# Fitting a minibinder to a charged methyltransferase surface

How does a binder grip a surface where charged side chains sit among aromatic rings and exposed backbone? Water already satisfies the polar groups, so a binder must replace the interactions it displaces while fitting the nonpolar patches between them. Here the target is methylated-DNA--protein-cysteine methyltransferase from Marinitoga, and the binder is a 75-residue miniprotein. All structures and binding effects below are computational estimates that only experiments could confirm.

Target sequence: MEIFVITTEAGSIKGFVKNNKIIEIKFYNDYLEEYYDNHTALFYKTIKKYFKGYDVLDELPYEKYFKTVFEERVMKTLKNKVLFGHVVSYGELAVMAGYPRAARAVGTVMAHNNLPLIFPCHRVIKSDGRIGNFGPGQHWKEFLLKIEKYIV

Starting binder sequence: MTEAEEQIERKTARLERNTRIALERMPSMSPEEQKETIIEMGIALDKFVLEIPELRKKAPEERRDRATGRGPRRR

Here is the predicted structure of the unmutated complex.
Amino acid sequence: MEIFVITTEAGSIKGFVKNNKIIEIKFYNDYLEEYYDNHTALFYKTIKKYFKGYDVLDELPYEKYFKTVFEERVMKTLKNKVLFGHVVSYGELAVMAGYPRAARAVGTVMAHNNLPLIFPCHRVIKSDGRIGNFGPGQHWKEFLLKIEKYIV
Amino acid sequence: MTEAEEQIERKTARLERNTRIALERMPSMSPEEQKETIIEMGIALDKFVLEIPELRKKAPEERRDRATGRGPRRR
């Protein structure tokens, strides 16, 4: 299993790669030393481009196993329908996924997402327009939405 | 709108956005970065030119399948 580390003004991310696919991404509030190797260079470079404002994350191969049909539908709907620079509410995502009264359960799926960026949980916000919580901290969610030009 | 049509819109918007960002950033890049960016833009364009015709073939098939509840006709 190979890793890469990217450091931004919001903190650092560590990606975990196995068999040429990302299997996990972790956010850190510390400013870690950047790192990649021959196996992770493409993932590192592509995500560095994302932090420059490019819509490139769909290029990254990933491996994800879903525990339930509900999780799978929510996560795939998020990835395929909530595009770079756009947001939805938890309730809207629930409706789009076919579970119109499951906004709270959608929030739980978002909180346990082990592949943020790839499955863009930062694009899911509260119905009143507030950006809401994010596991690593609200500053990360705000930073990602700025990268995508949803907020200034 | 069909899934293929949605993908065409998405890919078109992505190419346009990424090209605009690259051009805006070009003056501040090193010569090495500029060369790499130009190569990457060309690769992205090549992928686009190959993918869009295939998606355009799928859109009529998806509309016909939805209207009849059947797969594509054989011929």

Each binder mutant is made from, and compared with, the template: the best design so far, initially the starting sequence.

## 1. p.Arg14Asn + p.Ala22Ser

On the binder's first helix, Arg14 forms salt bridges with target Asp55 and Asp58, and Ala22 rests against target Tyr54. What do two neutral, polar replacements do?

Prediction: The mutant is less likely to bind, by the model. Ser22 hydrogen-bonds to target Tyr54, but Asn14 hardly reaches the aspartates, and binder Ile21 loses contact with target Gly53. These losses may together outweigh the gain.

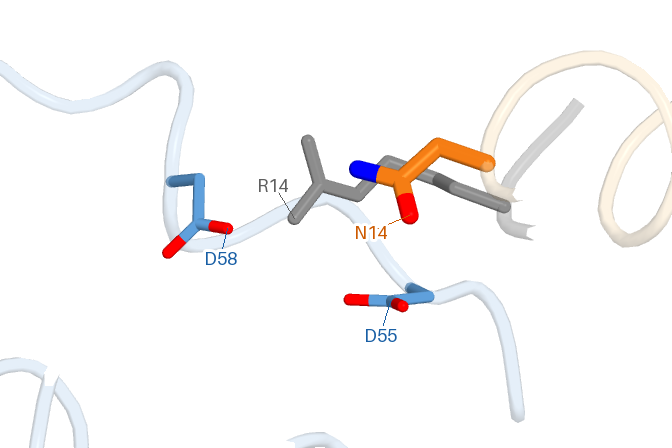
The p.Arg14Asn site beside target Asp55 and Asp58, with the old side chain gray, the new one orange and target residues blue. The close-ups each come from a single predicted structure, whose polar contacts are dashed; a bond that most other predictions lack is treated as absent in the text.

## 2. p.Asn18Arg + p.Glu40Tyr

Binder Asn18, on the first helix, lies against target Tyr54 and Asp55 and hydrogen-bonds to the latter's backbone. Glu40, on the second helix, pairs with target Lys49. How do larger side chains fare?

Prediction: Binding is far less likely, and the model finds no reliable pose. Arginine may be too long to reproduce the backbone bond, and tyrosine lacks glutamate's charge.

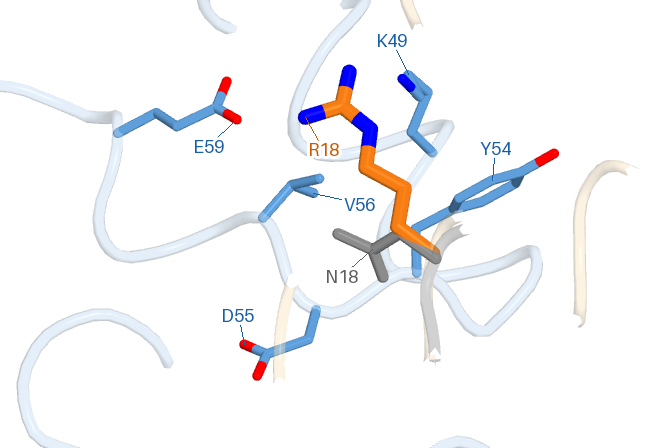
The p.Asn18Arg site, overlaid on the template's pose, near target Tyr54, Asp55 and Val56.

## 3. p.Arg14Pro + p.Arg25Glu

Binder Arg14 bridges the two target aspartates, while Arg25, further along the first helix, touches target Tyr54 and the like-charged Lys52. What follows from replacing both arginines?

Prediction: The model makes this mutant less likely to bind. Its placement is uncertain. Glutamate could in principle complement the lysine, but proline lacks a backbone NH and may disrupt the helix.

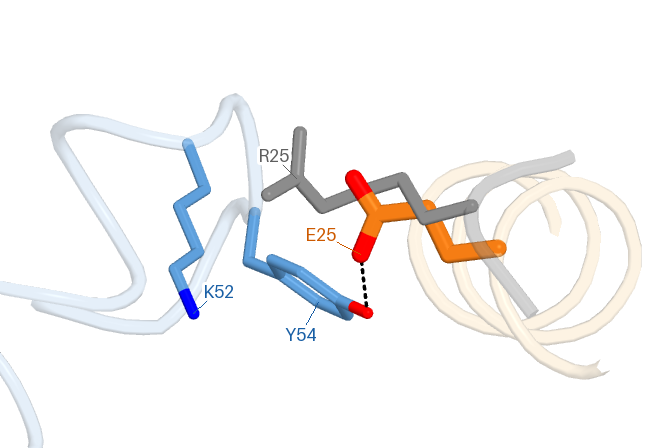
The p.Arg25Glu site with target Lys52 and Tyr54.

## 4. p.Glu6Arg + p.Ala22Leu

Early in the first helix, binder Glu6 pairs with target Lys81; Ala22 meets target Tyr54. What happens when one reverses charge and the other grows?

Prediction: The modelled chance of binding falls sharply, with no dependable pose. Arginine would be expected to repel the lysine, and leucine may crowd the tyrosine, though neither effect is isolated.

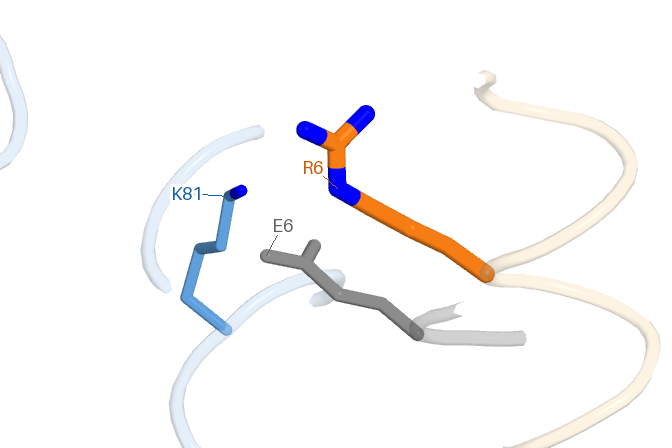
The p.Glu6Arg site with target Lys81.

## 5. p.Asn18Tyr + p.Ala22Tyr

Binder Asn18 and Ala22, one helical turn apart, both touch target Tyr54. How does that ring receive two aromatic neighbours?

Prediction: By the model, the mutant is much less likely to bind. No clear arrangement emerges. The rings may not fit, and asparagine's bond to the target backbone is given up.

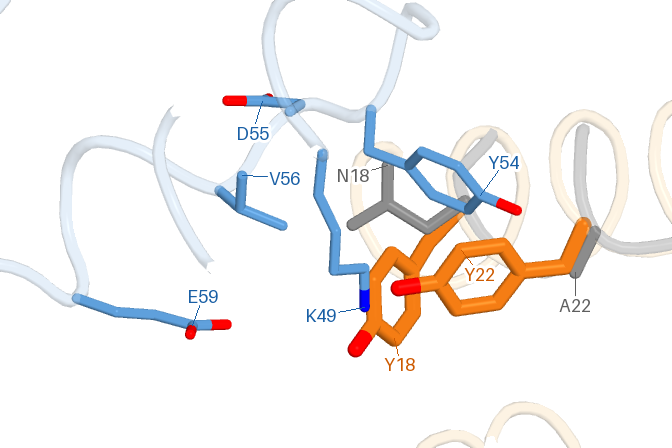
Mutations p.Asn18Tyr + p.Ala22Tyr, overlaid on the template's pose, near target Tyr54, Asp55 and Val56.

## 6. p.Glu6Asp + p.Glu33Trp

Binder Glu6 pairs with target Lys81, and Glu33, on the second helix, with target Lys52. What if one acid shortens and the other becomes aromatic?

Prediction: Binding becomes far less likely, and the model cannot place the binder with confidence. Aspartate keeps its charge, so the bulky, neutral tryptophan is the more plausible cause.

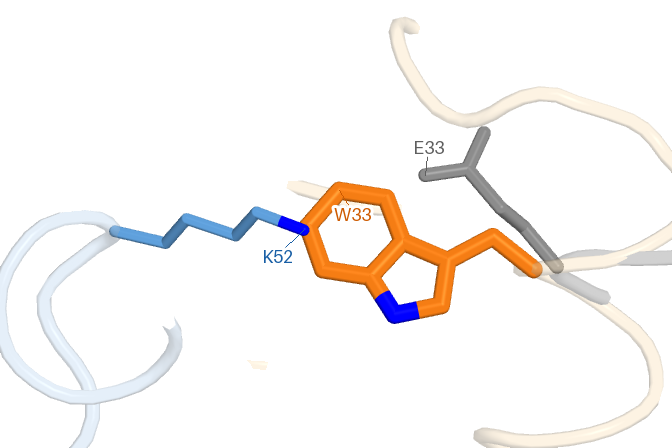
The p.Glu33Trp site, overlaid on the template's pose, with target Lys52.

## 7. p.Glu6Ala + p.Glu40Gln

Binder Glu6 and Glu40 form salt bridges with target Lys81 and Lys49, respectively. What does neutralizing both do?

Prediction: This mutant is less likely to bind in the model, and its pose is unresolved. Neither replacement adds appreciable bulk, which points to lost charge pairing at one or both sites.

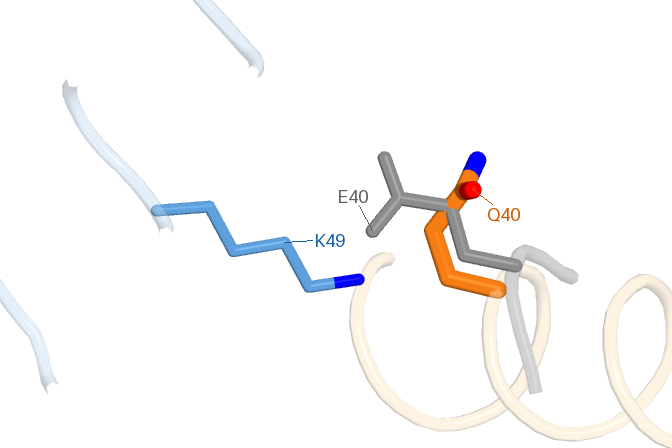
The p.Glu40Gln site with target Lys49.

## 8. p.Arg14Gly + p.Glu33Leu

Binder Arg14 pairs with target Asp55 and Asp58, and binder Glu33 with target Lys52. How do glycine and leucine compare?

Prediction: The model rates binding much less likely and offers no trustworthy contacts. Besides the loss of charges, glycine's flexibility may destabilize the first helix.

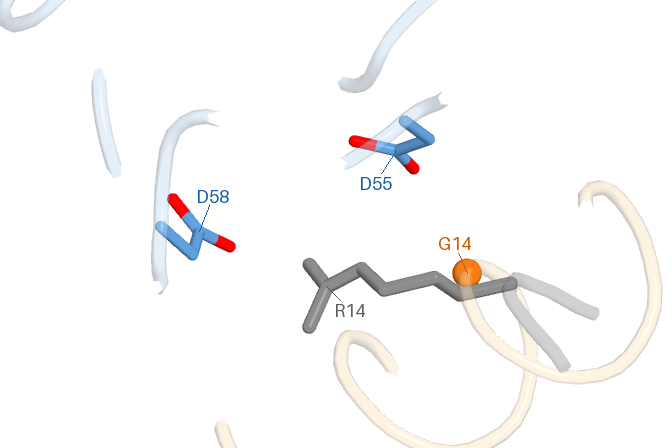
The p.Arg14Gly site with target Asp55 and Asp58.

## 9. p.Asn18Ser + p.Ile21Trp

Binder Asn18 bonds to the backbone of target Asp55, while Ile21, a turn away, covers target Gly53 and Tyr54. What comes of shrinking one and enlarging the other?

Prediction: The mutant is far less likely to bind, with no settled pose in the model. Serine may fall short of the backbone, and tryptophan may be too large to lie against this loop.

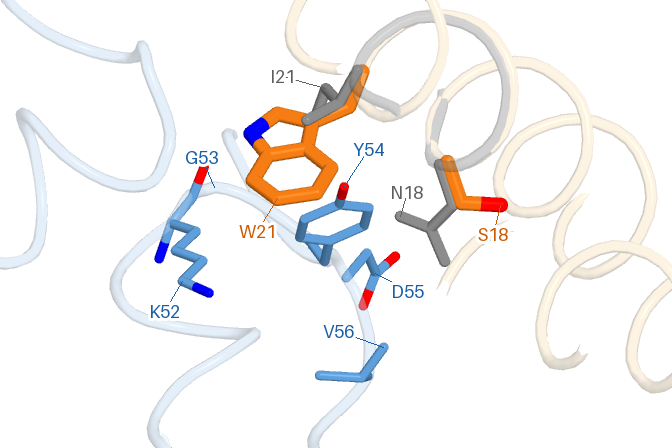
Mutations p.Asn18Ser + p.Ile21Trp, overlaid on the template's pose, near target Gly53, Tyr54 and Asp55.

## 10. p.Ile21Leu + p.Ala22Asp

Binder Ile21 contacts target Gly53 and Tyr54, and Ala22 shares that tyrosine. What do an isomer and a small acid do here?

Prediction: The mutant is more likely to bind, by the model, and becomes the template. Leu21 keeps both contacts, while Asp22 touches the tyrosine and hydrogen-bonds to it. Binder Arg25 trades its packing and its closeness to the charge of target Lys52 for a bond to that residue's backbone. The new hydrogen bonds may explain the gain, as may leucine's greater preference for helices.

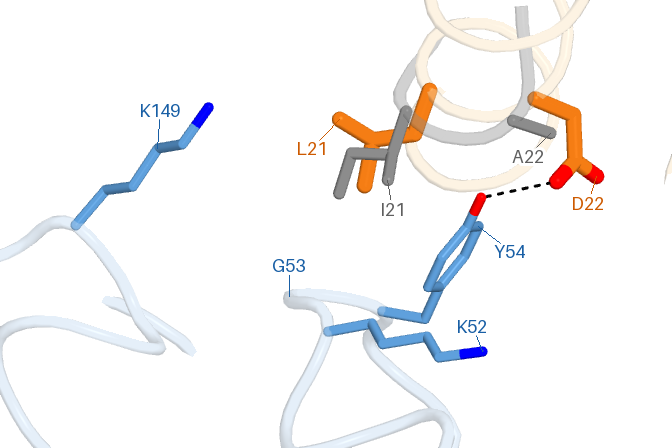
Mutations p.Ile21Leu + p.Ala22Asp with target Lys52, Gly53 and Tyr54.

## 11. p.Arg10Lys + p.Arg14Ala

In this template, first-helix Arg10 pairs with target Asp58, bonds to the backbone of target Lys79 and touches target Leu83. Binder Arg14 still bridges both aspartates. What does trimming both side chains do?

Prediction: Binding is more likely in the model, so both mutations are carried forward. Lys10 keeps those interactions and also nestles against target Asp58, despite the nearby charge of target Lys79. Ala14 touches only target Asp55. The Arg14 salt bridges thus appear dispensable here, perhaps because alanine supports a helix better than asparagine, proline or glycine.

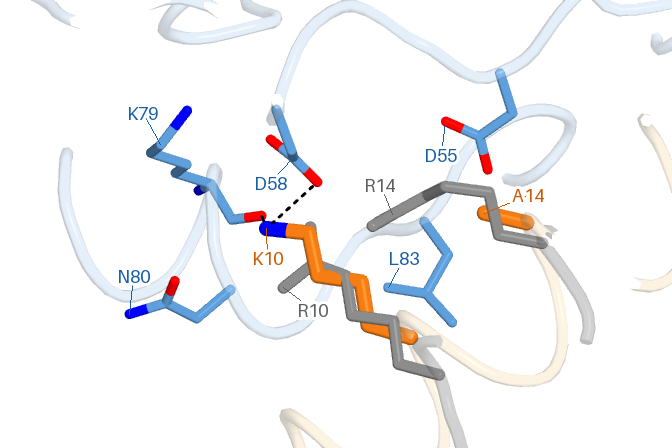
Mutations p.Arg10Lys + p.Arg14Ala with target Asp55, Asp58, Lys79 and Leu83.

## 12. p.Glu6Ser + p.Leu21Ser

Binder Glu6 pairs with target Lys81, and binder Leu21 covers target Gly53 and Tyr54. How do two serines fare?

Prediction: The model finds this mutant much less likely to bind. Ser6 loses the salt bridge, Ser21 reaches only the tyrosine, and binder Arg25 loses its backbone bond. New polar contacts from binder Lys10 and Arg17 apparently cannot compensate.

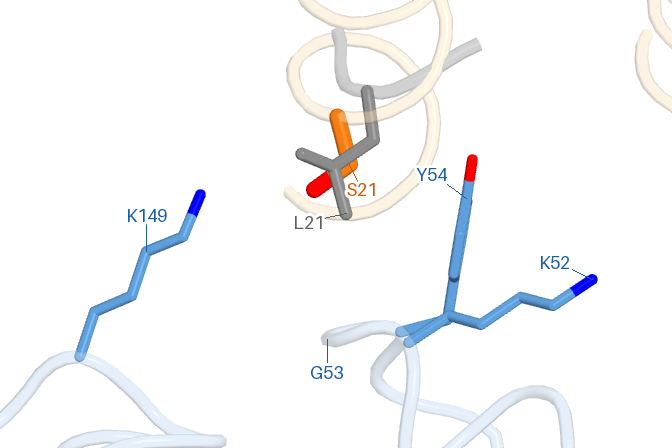
The p.Leu21Ser site with target Lys52, Gly53 and Tyr54.

## 13. p.Glu6Asp + p.Glu9Arg

Binder Glu6 pairs with target Lys81, whereas Glu9, on the same helix, has no lasting target contact. What if the first shortens and the second reverses charge?

Prediction: By the model, binding is more likely, and this mutant is the new template. The pose shifts: Asp6 keeps the salt bridge and also touches target Asn80, to which binder Lys10 now hydrogen-bonds. Arg9 only grazes the target. A closer fit may be responsible, though neither mutation can be credited alone.

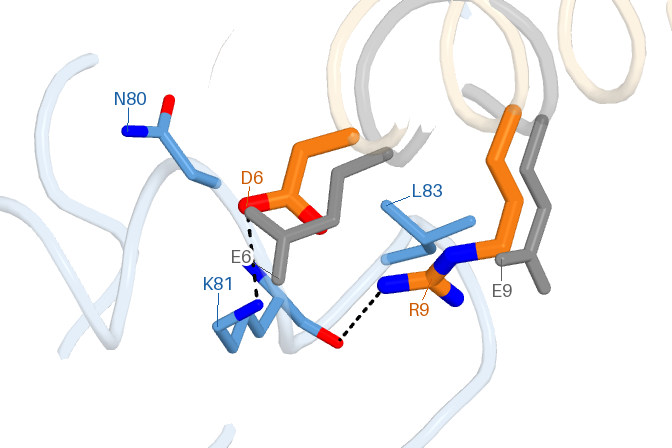
Mutations p.Glu6Asp + p.Glu9Arg with target Asn80, Lys81 and Leu83.

## 14. p.Leu21Val + p.Arg70Glu

Binder Leu21 spans target Gly53 and Tyr54, while Arg70, in the binder's tail loop, just brushes target Met96. What do valine and glutamate change?

Prediction: The mutant is less likely to bind, according to the model. Val21 misses the glycine, Glu70 makes no steady contact, and binder Arg25 switches its hydrogen bond to target Tyr54, nearing the charge of target Lys52. Valine may be too short for this patch.

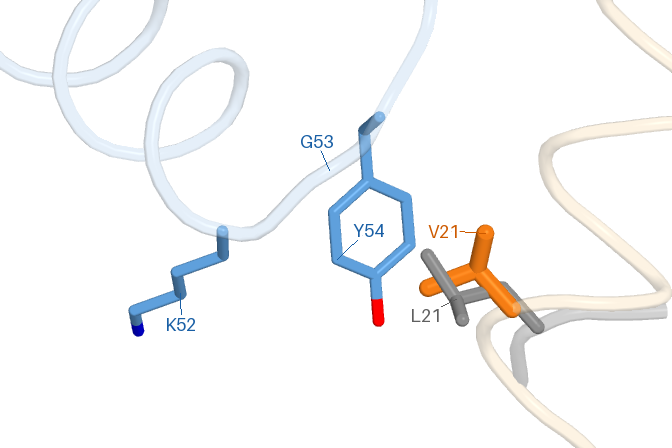
The p.Leu21Val site with target Lys52, Gly53 and Tyr54.

## 15. p.Arg25Pro + p.Glu40Phe

Binder Arg25 bonds to the backbone of target Lys52, and binder Glu40 pairs with target Lys49. How do nonpolar replacements fare?

Prediction: Modelled binding is far less likely, with no convincing pose. Neither side chain can make the old polar interaction, and proline may also distort the helix.

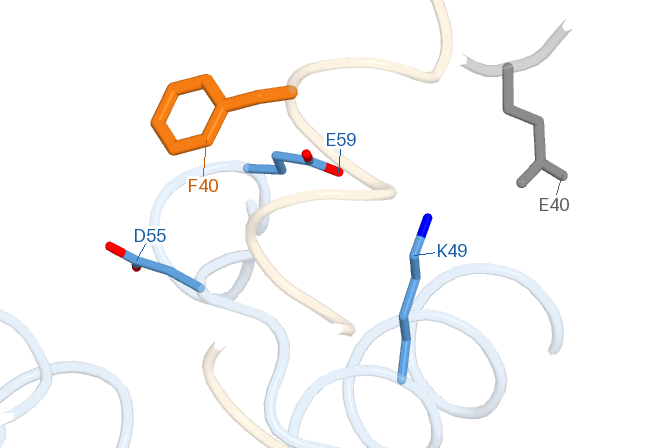
The p.Glu40Phe site, overlaid on the template's pose, with target Lys49, Asp55 and Glu59.

## 16. p.Leu21Ile + p.Arg25Ala

Binder Leu21 and Arg25 together contact target Lys52, Gly53 and Tyr54. What happens when isoleucine returns alongside an alanine?

Prediction: The model judges binding less likely. Ile21 touches only the tyrosine, and Ala25 has no stable partner. Losing the glycine contact, the backbone bond or both probably accounts for this.

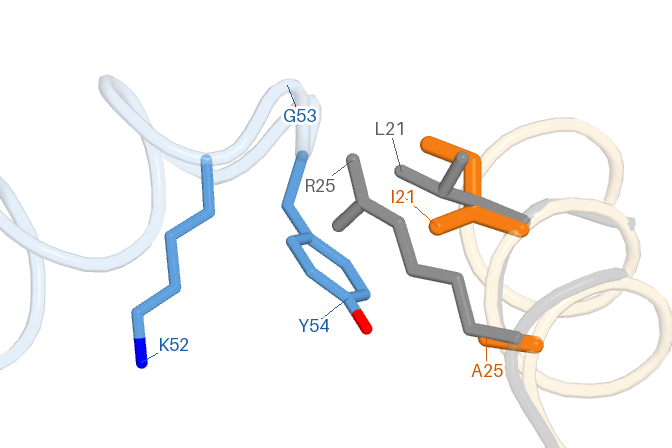
Mutations p.Leu21Ile + p.Arg25Ala with target Lys52, Gly53 and Tyr54.

## 17. p.Asn18Ser + p.Arg73Ser

Binder Asn18 holds the backbone of target Asp55, while tail residue Arg73 lies against target Val87, their backbones hydrogen-bonded. What does serine do at both sites?

Prediction: This mutant is much less likely to bind, by the model. In a shifted pose, Ser18 meets target Lys81 and Met96 instead, and Ser73 has no steady contact. The move suggests that one or both original residues help position the binder.

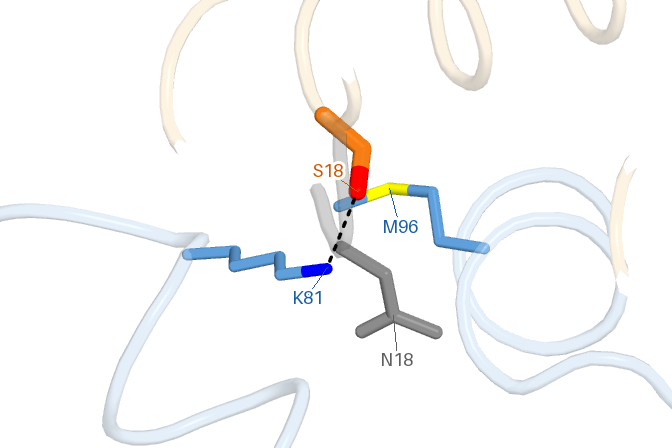
The p.Asn18Ser site, with the template overlaid on the mutant's pose, near target Lys81 and Met96.

## 18. p.Arg17Asn + p.Leu21Met

On the first helix, binder Arg17 leans on target Phe84, and binder Leu21 on target Gly53 and Tyr54. How do asparagine and methionine compare?

Prediction: Binding is about as likely as before in the model, and the template stays. Met21 keeps both contacts. Asn17 touches target Asp55 and Phe84 and bonds to the backbone of target Gly53. Binder Glu24 gains a salt bridge to target Lys149 while binder Glu40 loses its own, so gains and losses may cancel.

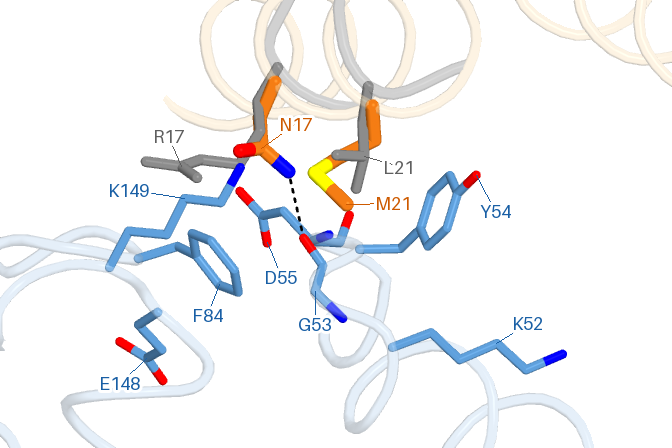
Mutations p.Arg17Asn + p.Leu21Met with target Gly53, Tyr54, Asp55, Phe84 and Lys149.

## What this target wants from a binder

The best design is mutant 13, which the model finds far more likely to bind than the start, with a confidently predicted interface. It carries p.Glu6Asp + p.Glu9Arg + p.Arg10Lys + p.Arg14Ala + p.Ile21Leu + p.Ala22Asp.

Final binder sequence: MTEAEDQIRKKTAALERNTRLDLERMPSMSPEEQKETIIEMGIALDKFVLEIPELRKKAPEERRDRATGRGPRRR

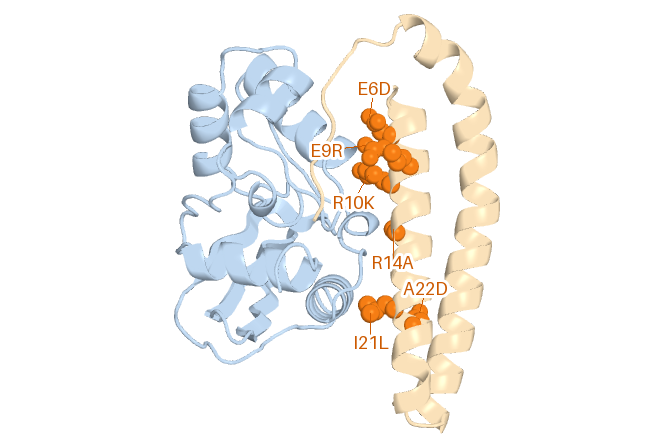
The final complex, with the target pale blue, the binder pale orange and side chains that differ from the start as orange spheres.

The predictions favor a helix fitted closely to target Lys52 through Asp55. On the binder, that means Asn18 and Arg25 for hydrogen bonds to the target backbone, leucine or perhaps methionine at 21 to cover target Gly53 and Tyr54, and Asp22 to bond with the tyrosine. Alanine suffices at 14 alongside Lys10.

Around this core, they favor complementary charges: binder Asp6, Lys10 and Glu40 facing target Lys81, Asp58 and Lys49, respectively. Binder Arg17 adds packing against target Phe84, and the tail, Pro72 to Arg75, lies along target Val82, His86, Val87 and Tyr150.

They disfavor proline or glycine in the contacting helix, aromatic bulk at binder positions 18, 21, 22, 33 and 40, replacing Asn18, shortening Leu21 and removing the acid at 6. Because every mutant changes two residues, these preferences are inferred from pairs.